Scientist: The target is a replication-relaxation family protein from Streptomyces flaveolus.

Target sequence: MTDVETGSRDRLAVAVLTQYRMATTEQMHLILSPDVRIEQTRRRLVKLRGEGLIDRVTLPQAGRTRVWHATR

Starting minibinder: MIVIIQIENGYISLLPIMRPRGPSFLHEMELYRIKDTEKGLKEAKKSAEVIAELWRSINKDSPDNGVEIIIVNLN

The predicted pose of the binder on its target:
Amino acid sequence: MTDVETGSRDRLAVAVLTQYRMATTEQMHLILSPDVRIEQTRRRLVKLRGEGLIDRVTLPQAGRTRVWHATR
Amino acid sequence: MIVIIQIENGYISLLPIMRPRGPSFLHEMELYRIKDTEKGLKEAKKSAEVIAELWRSINKDSPDNGVEIIIVNLN
């Protein structure tokens, strides 16, 4: 379940961004895995970006909030 | 989409609202919350423009690709 769950959450992340177009790291965390530390979600999103499936913009503010979206 | 810059109780919140309202499991949630200062408001306005540009780009084929930025002061 855990190994399958990892691939399942990757698919869910891409599906969420395809359907809703954009979401912050924090919003993706609440959707994907609210019970664990946000660092797991952050790692997943960075991995998916490295694979070319999603990307992000960084908001111009001190907190550097990142908003993710699916690649075109 | 409406991007709300909400000012309340000494803080500024940036809230993207999608219309019509989507499924309840994906609530409109603030993107961030910062202190209500002149610099903070400038940052919120710039951030709202970044969000607006992103929305227009990824929804170019949608009839609901418009974006409005609104400042709401509740103090």

Colleague: All structures and binding outcomes here are predictions from modeled interfaces, not measurements.

Scientist: What happens in the first step, with Glu43→Arg/Leu54→Gly in the binder's helix?

Colleague: Glu43 rests against target Gln61 and hydrogen-bonds to the backbone of target Ala62, while Leu54 covers target Met22, Val57 and His69. The pair is predicted to diminish binding sharply, and no reliable bound arrangement emerges. Arginine probably cannot replace the hydrogen bond, and glycine both removes a nonpolar side chain and tends to loosen helices. Either could be responsible.

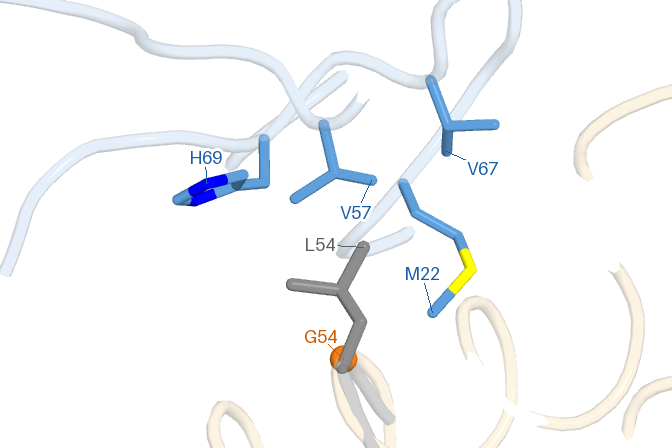
Leu54→Gly overlaid on the earlier design's pose, with the old side chain in gray, the new residue in orange and target Met22, Val57, Val67 and His69 in blue. These views use one predicted model apiece and draw its polar contacts as dashes; the text goes by what most predictions agree on, which may be fewer bonds.

Scientist: What about Phe25→Leu/Ser47→Phe?

Colleague: Phe25, in a binder loop, has no consistent target contact, and Ser47, on the helix, lies against target Leu59. Predicted binding is greatly diminished, and the binder cannot be placed with confidence. Phenylalanine may be too bulky for the space serine occupies, though the loop substitution could contribute.

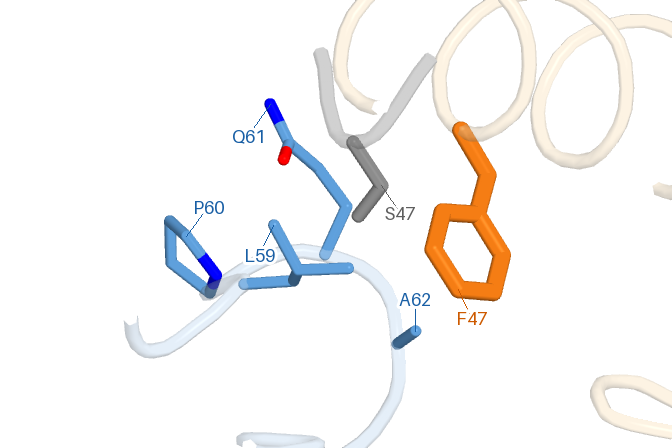
Ser47→Phe beside target Leu59, Pro60, Gln61 and Ala62.

Scientist: And Ile51→Ala/Ile58→Lys, both on the helix?

Colleague: Ile51 nestles among target Met22, Leu59 and Val67, and Ile58 leans on target Arg21. This step is predicted to diminish binding severely. There is no trustworthy structure to inspect, but alanine would plausibly leave a hollow in the nonpolar patch, and lysine would bring positive charge toward the target's arginine.

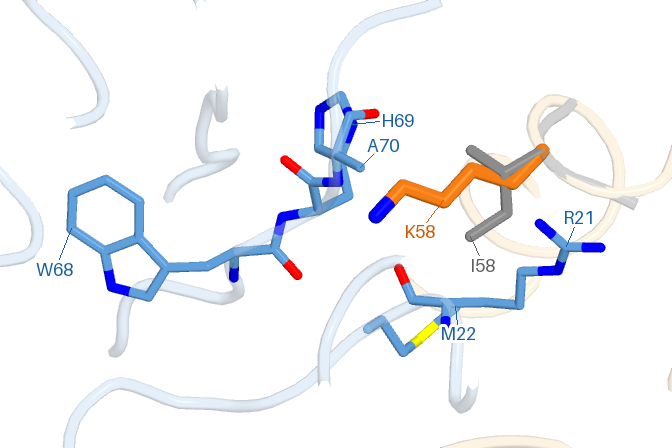
Ile58→Lys overlaid on the earlier design's pose, near target Arg21, Met22 and His69.

Scientist: How does the binder's second strand respond to Leu14→Phe/Met18→Ile?

Colleague: Leu14 only grazes target Leu59, as Met18 does target Tyr20 and Met22. Predicted binding is essentially unchanged, so the starting sequence remains the best design so far. The new residues make the same faint contacts, which may be why these nonpolar swaps matter little. Binder Lys60 also no longer sits near the similarly charged target Arg72, with no evident net benefit.

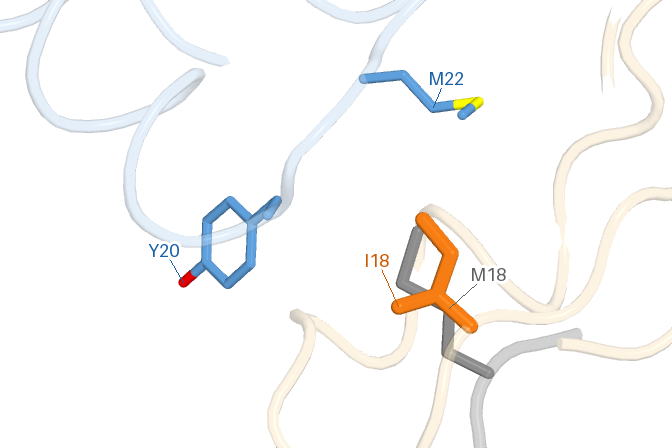
Met18→Ile next to target Tyr20 and Met22.

Scientist: What comes of Met29→Gly/Leu31→Thr?

Colleague: Met29, on the binder's third strand, touches target Gln27, and Leu31, on the fourth, meets target Thr24 and Leu59. Together the substitutions are predicted to diminish binding, and the binder's position becomes uncertain. Both shrink the nonpolar surface available for packing, and glycine may also make the strand floppier.

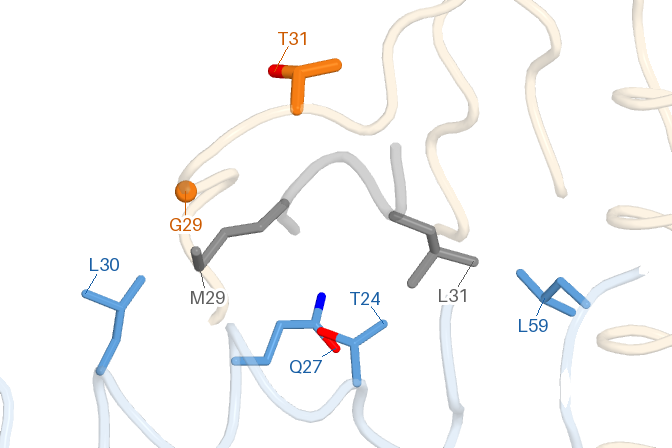
Met29→Gly/Leu31→Thr overlaid on the earlier design's pose, with target Thr24, Gln27, Leu30 and Leu59.

Scientist: Suppose the step is Phe25→Trp/Ser47→Asn.

Colleague: Again, Phe25 lacks a steady partner and Ser47 adjoins target Leu59. The prediction is strongly diminished binding, with no dependable complex. Asparagine is polar and only modestly larger than serine, so the fit there may be very tight, although tryptophan's effect cannot be separated out.

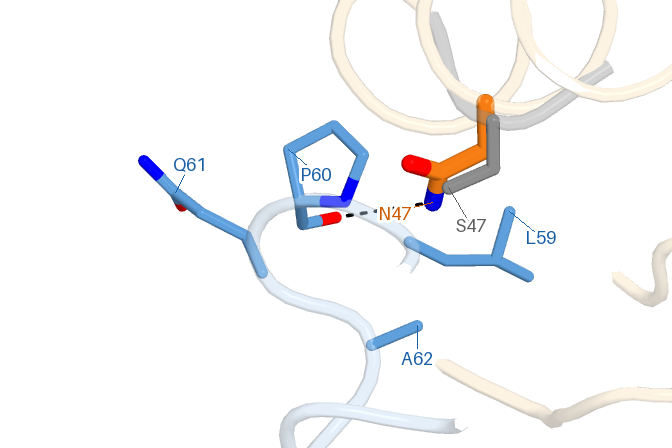
Ser47→Asn beside target Leu59, Pro60, Gln61 and Ala62.

Scientist: What does Leu26→Asp/Leu31→Trp do?

Colleague: The binder's loop residue Leu26 touches target Tyr20 and Ile31, while its Leu31 sits on target Thr24 and Leu59. Modeled binding stays about level, and the pair is not kept. Asp26 merely brushes target Gln27, but Trp31 reaches target Met22, Thr24 and Val67 and hydrogen-bonds to Gln27. Binder Met18 also settles against target Met22, and binder Lys60 is again clear of target Arg72. The gains may offset the lost loop packing, and position 31 appears to have room for a large ring.

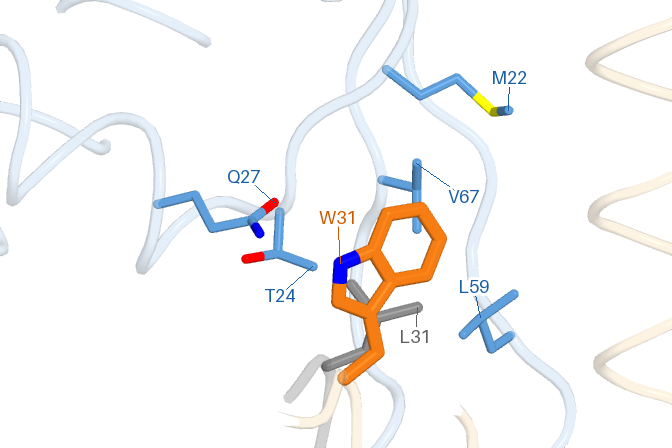
Leu31→Trp among target Met22, Thr24, Gln27, Leu59 and Val67.

Scientist: And Tyr32→Phe/Lys46→Glu?

Colleague: Tyr32, on the binder's fourth strand, lies against target Leu59 and Gln61, and Lys46, on the helix, skims target Pro60. This step is predicted to boost binding greatly, giving a new best design so far on which the next step builds. Phe32 and Glu46 keep the same partners, so the contacts do not explain the gain. Removing the hydroxyl might spare the cost of burying a polar group, or the charge reversal might suit a target rich in arginine.

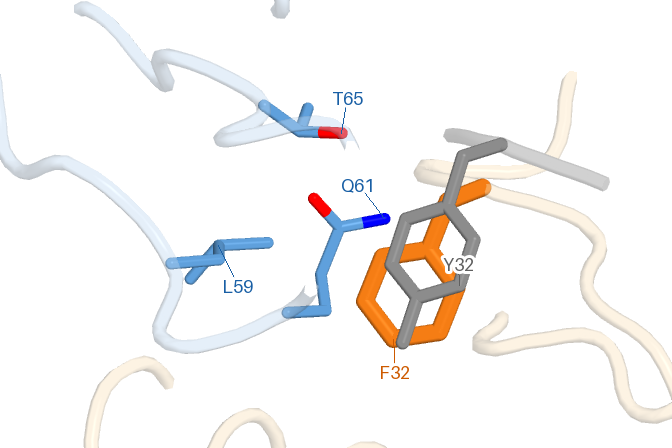
Tyr32→Phe with target Leu59, Gln61 and Thr65.

Scientist: From there, what about Phe32→Asn/Leu54→Tyr?

Colleague: Phe32 covers target Leu59 and Gln61, and Leu54 fits against target Met22, Val57 and His69. Binding is predicted to diminish steeply, and the model finds no convincing placement. Asparagine gives up the ring's broad nonpolar face, while tyrosine may crowd a site that accommodates leucine.

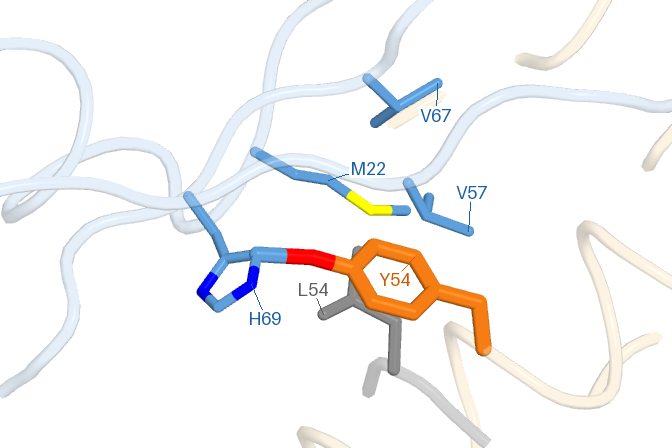
Leu54→Tyr near target Met22, Val57, Val67 and His69.

Scientist: How does Met29→His/Phe32→Arg fare?

Colleague: Met29 contacts target Gln27, and Phe32 target Leu59 and Gln61. These substitutions are predicted to diminish binding heavily, leaving the bound geometry unresolved. A charged arginine against the target's leucine is a likely cost, though histidine may also fit poorly.

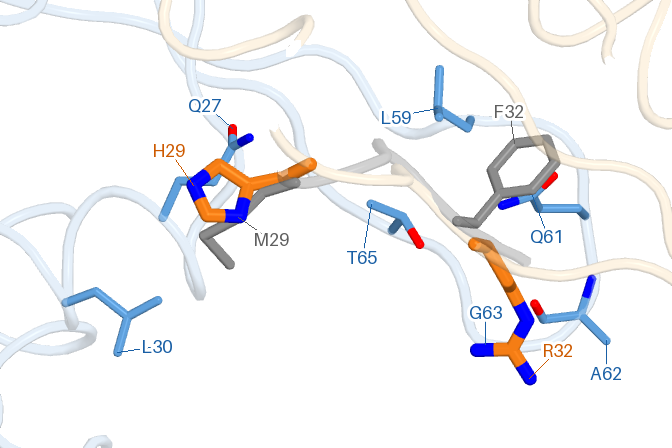
Met29→His/Phe32→Arg with target Gln27, Leu30, Leu59 and Gln61.

Scientist: What happens with Met18→Leu/Phe25→Tyr?

Colleague: In the best design so far, Met18 rests on target Met22 and Phe25 on target Ile31. The pair is predicted to boost binding, and both are carried forward. Leu18 touches target Arg21 as well as Met22, while Tyr25 only grazes target Tyr20. Nearby, binder Pro20 meets target Gln19, and binder Arg21 touches target Thr18 and forms a backbone-to-backbone hydrogen bond with Gln19. In exchange, binder Met1 leaves target Met22, and binder Pro23 and Leu26 leave target Tyr20. The loop seems to seat better, but neither substitution can take sole credit.

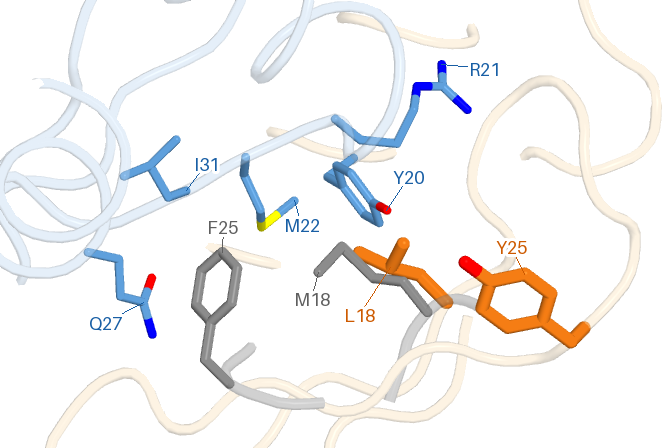
Met18→Leu/Phe25→Tyr with target Tyr20, Arg21, Met22 and Ile31.

Scientist: And Leu31→Ala/Phe32→Leu on that design?

Colleague: Leu31 now touches target Thr24, Leu59 and Val67, beside Phe32 on target Leu59 and Gln61. Predicted binding is much diminished. Ala31 scarcely reaches target Thr24, Gln27 and Thr65, and Leu32 holds only Gln61. Binder Leu18, Leu26 and Met29 pick up contacts, but Leu18 loses target Arg21 and binder Pro20 loses target Gln19 and Tyr20. Both substituted residues let go of target Leu59, suggesting that this strand needs size as well as nonpolar character.

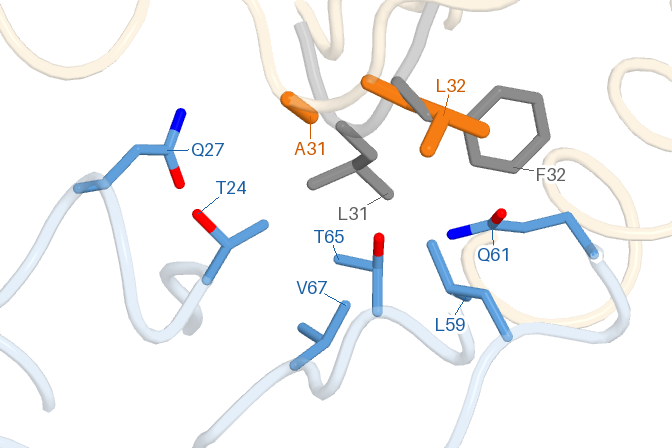
Leu31→Ala/Phe32→Leu with target Thr24, Leu59, Gln61 and Val67.

Scientist: What is the effect of Leu18→Arg/Glu30→Gln?

Colleague: Leu18 lies against target Arg21 and Met22, and Glu30, in a binder loop, hydrogen-bonds through its backbone to target Gln27. The step is predicted to diminish binding sharply. Gln30 preserves that bond. Arg18 gains one to the backbone of target Gln19 but sits close to target Arg21, and binder Pro20 and Arg21 lose packing contacts. Charge repulsion and a disturbed loop probably outweigh added contacts from binder Leu54 and Ile58.

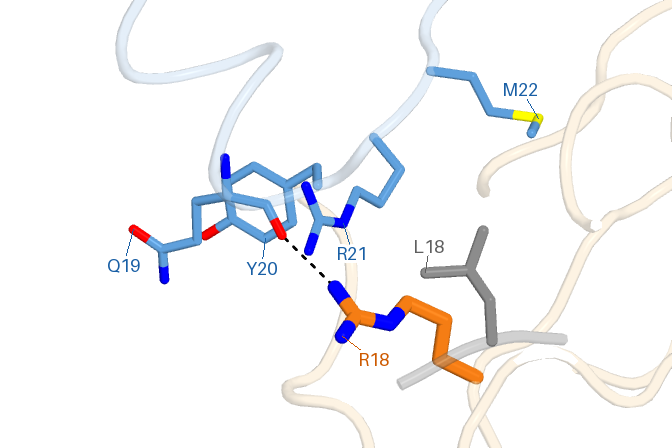
Leu18→Arg near target Gln19, Tyr20, Arg21 and Met22.

Scientist: How about Leu18→Met/Ser47→Ile?

Colleague: Leu18 starts on target Arg21 and Met22, and Ser47 on target Leu59. Binding is predicted to diminish greatly, with no credible docked arrangement. Methionine at 18 is compatible with the earlier designs, so suspicion falls on isoleucine. Like phenylalanine and asparagine at 47, it is larger than serine and may not fit.

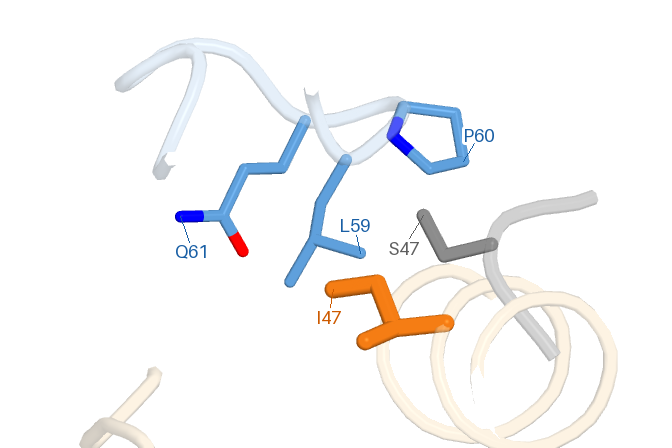
Ser47→Ile beside target Leu59, Pro60 and Gln61.

Scientist: What if Tyr25→Phe/Phe32→Tyr restores two starting residues?

Colleague: Tyr25 lightly touches target Tyr20, and Phe32 lies on target Leu59 and Gln61. The reversal is predicted to diminish binding strongly. Phe25 finds no stable partner, while Tyr32 keeps both neighbors. Binder Met29 gains target Gln27, but binder Leu18, Pro20 and Arg21 lose target Met22, Tyr20 and Thr18, respectively. This fits the idea that a hydroxyl is unwelcome at 32, without isolating it from the change at 25.

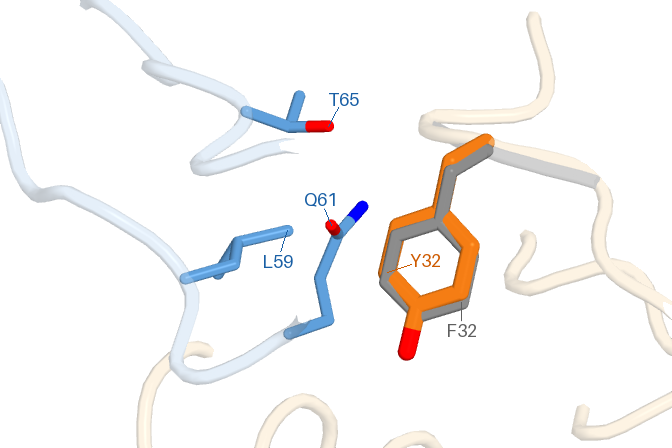
Phe32→Tyr with target Leu59, Gln61 and Thr65.

Scientist: And Leu31→Lys/Glu46→Arg?

Colleague: Leu31 sits among target Thr24, Leu59 and Val67, while Glu46 just reaches target Pro60. Modeled binding is severely diminished, and the binder has no well-defined placement. Lysine would put a charge into a largely nonpolar site, and both substitutions add positive charge that the target's arginines may repel.

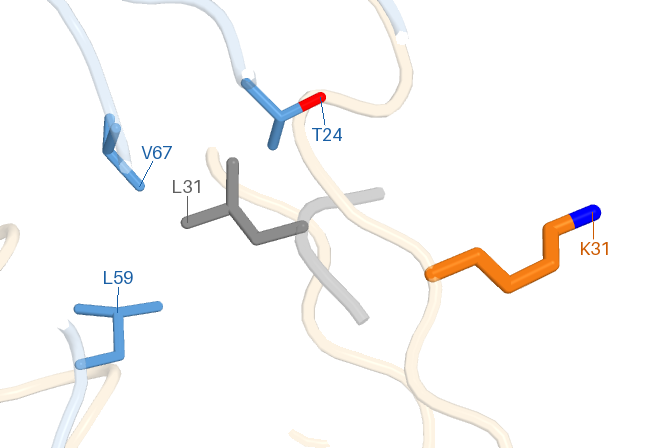
Leu31→Lys overlaid on the earlier design's pose, with target Thr24, Leu59 and Val67.

Scientist: What does Leu14→Val/Glu30→Pro give?

Colleague: Leu14 grazes target Leu59, and the backbone of Glu30 bonds to target Gln27. The pair is predicted to diminish binding. Val14 has no lasting contact, and Pro30 only brushes Gln27, plausibly because proline lacks a backbone amide hydrogen to donate. Binder Leu26 and Met29 gain contacts, but the binder's Pro20 and Arg21 lose their hold on target Gln19 and Thr18, including the backbone hydrogen bond.

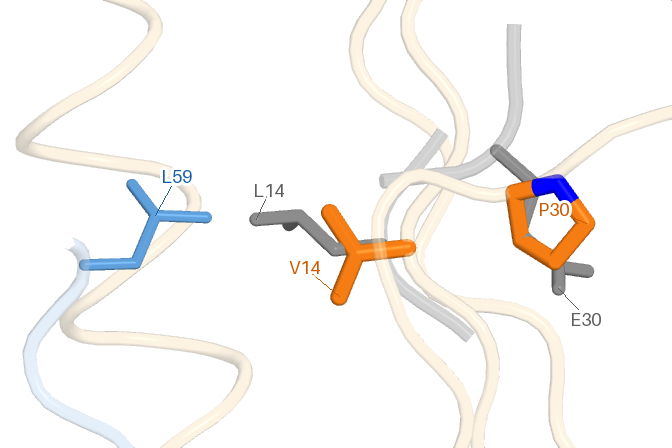
Leu14→Val/Glu30→Pro with target Leu59.

Scientist: Which design is best overall?

Colleague: The one carrying Met18→Leu/Phe25→Tyr/Tyr32→Phe/Lys46→Glu. Together these are predicted to boost binding greatly over the start, with a confidently modeled interface.

Final sequence: MIVIIQIENGYISLLPILRPRGPSYLHEMELFRIKDTEKGLKEAKESAEVIAELWRSINKDSPDNGVEIIIVNLN

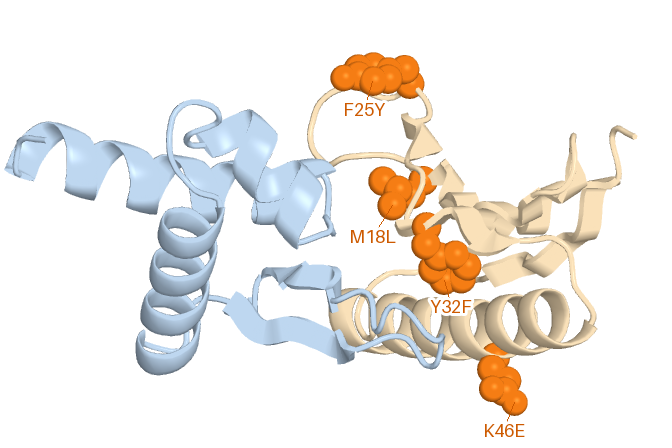
The whole final complex, with the target in pale blue, the binder in pale orange and side chains that differ from the start as orange spheres.

Scientist: So what does this target want from a binder?

Colleague: The predictions favor nonpolar cover over target Met22, Val57, Leu59 and Val67, though paired substitutions make each position's preference an inference. The binder's helix supplies Val50, Ile51, Leu54 and Trp55, with Ile58 on target His69 and a small serine at 47 beside target Leu59. Its fourth strand does best with a sizable hydrophobic residue at 31 and phenylalanine at 32.

Around that core, the predictions favor binder Leu18 with Tyr25, and Glu46 with Phe32. Hydrogen bonds line the edges: binder Glu43 to the backbone of target Ala62, binder Asn59 to target Arg21, and the backbones of binder Arg21 and Glu30 to target Gln19 and Gln27, respectively.

They disfavor enlarging binder residue 47, shrinking 31, 32, 51 or 54, and placing tyrosine at 54, polar groups at 32 or proline at 30. They also argue against new positive charge, especially on the nonpolar patch or near target Arg21.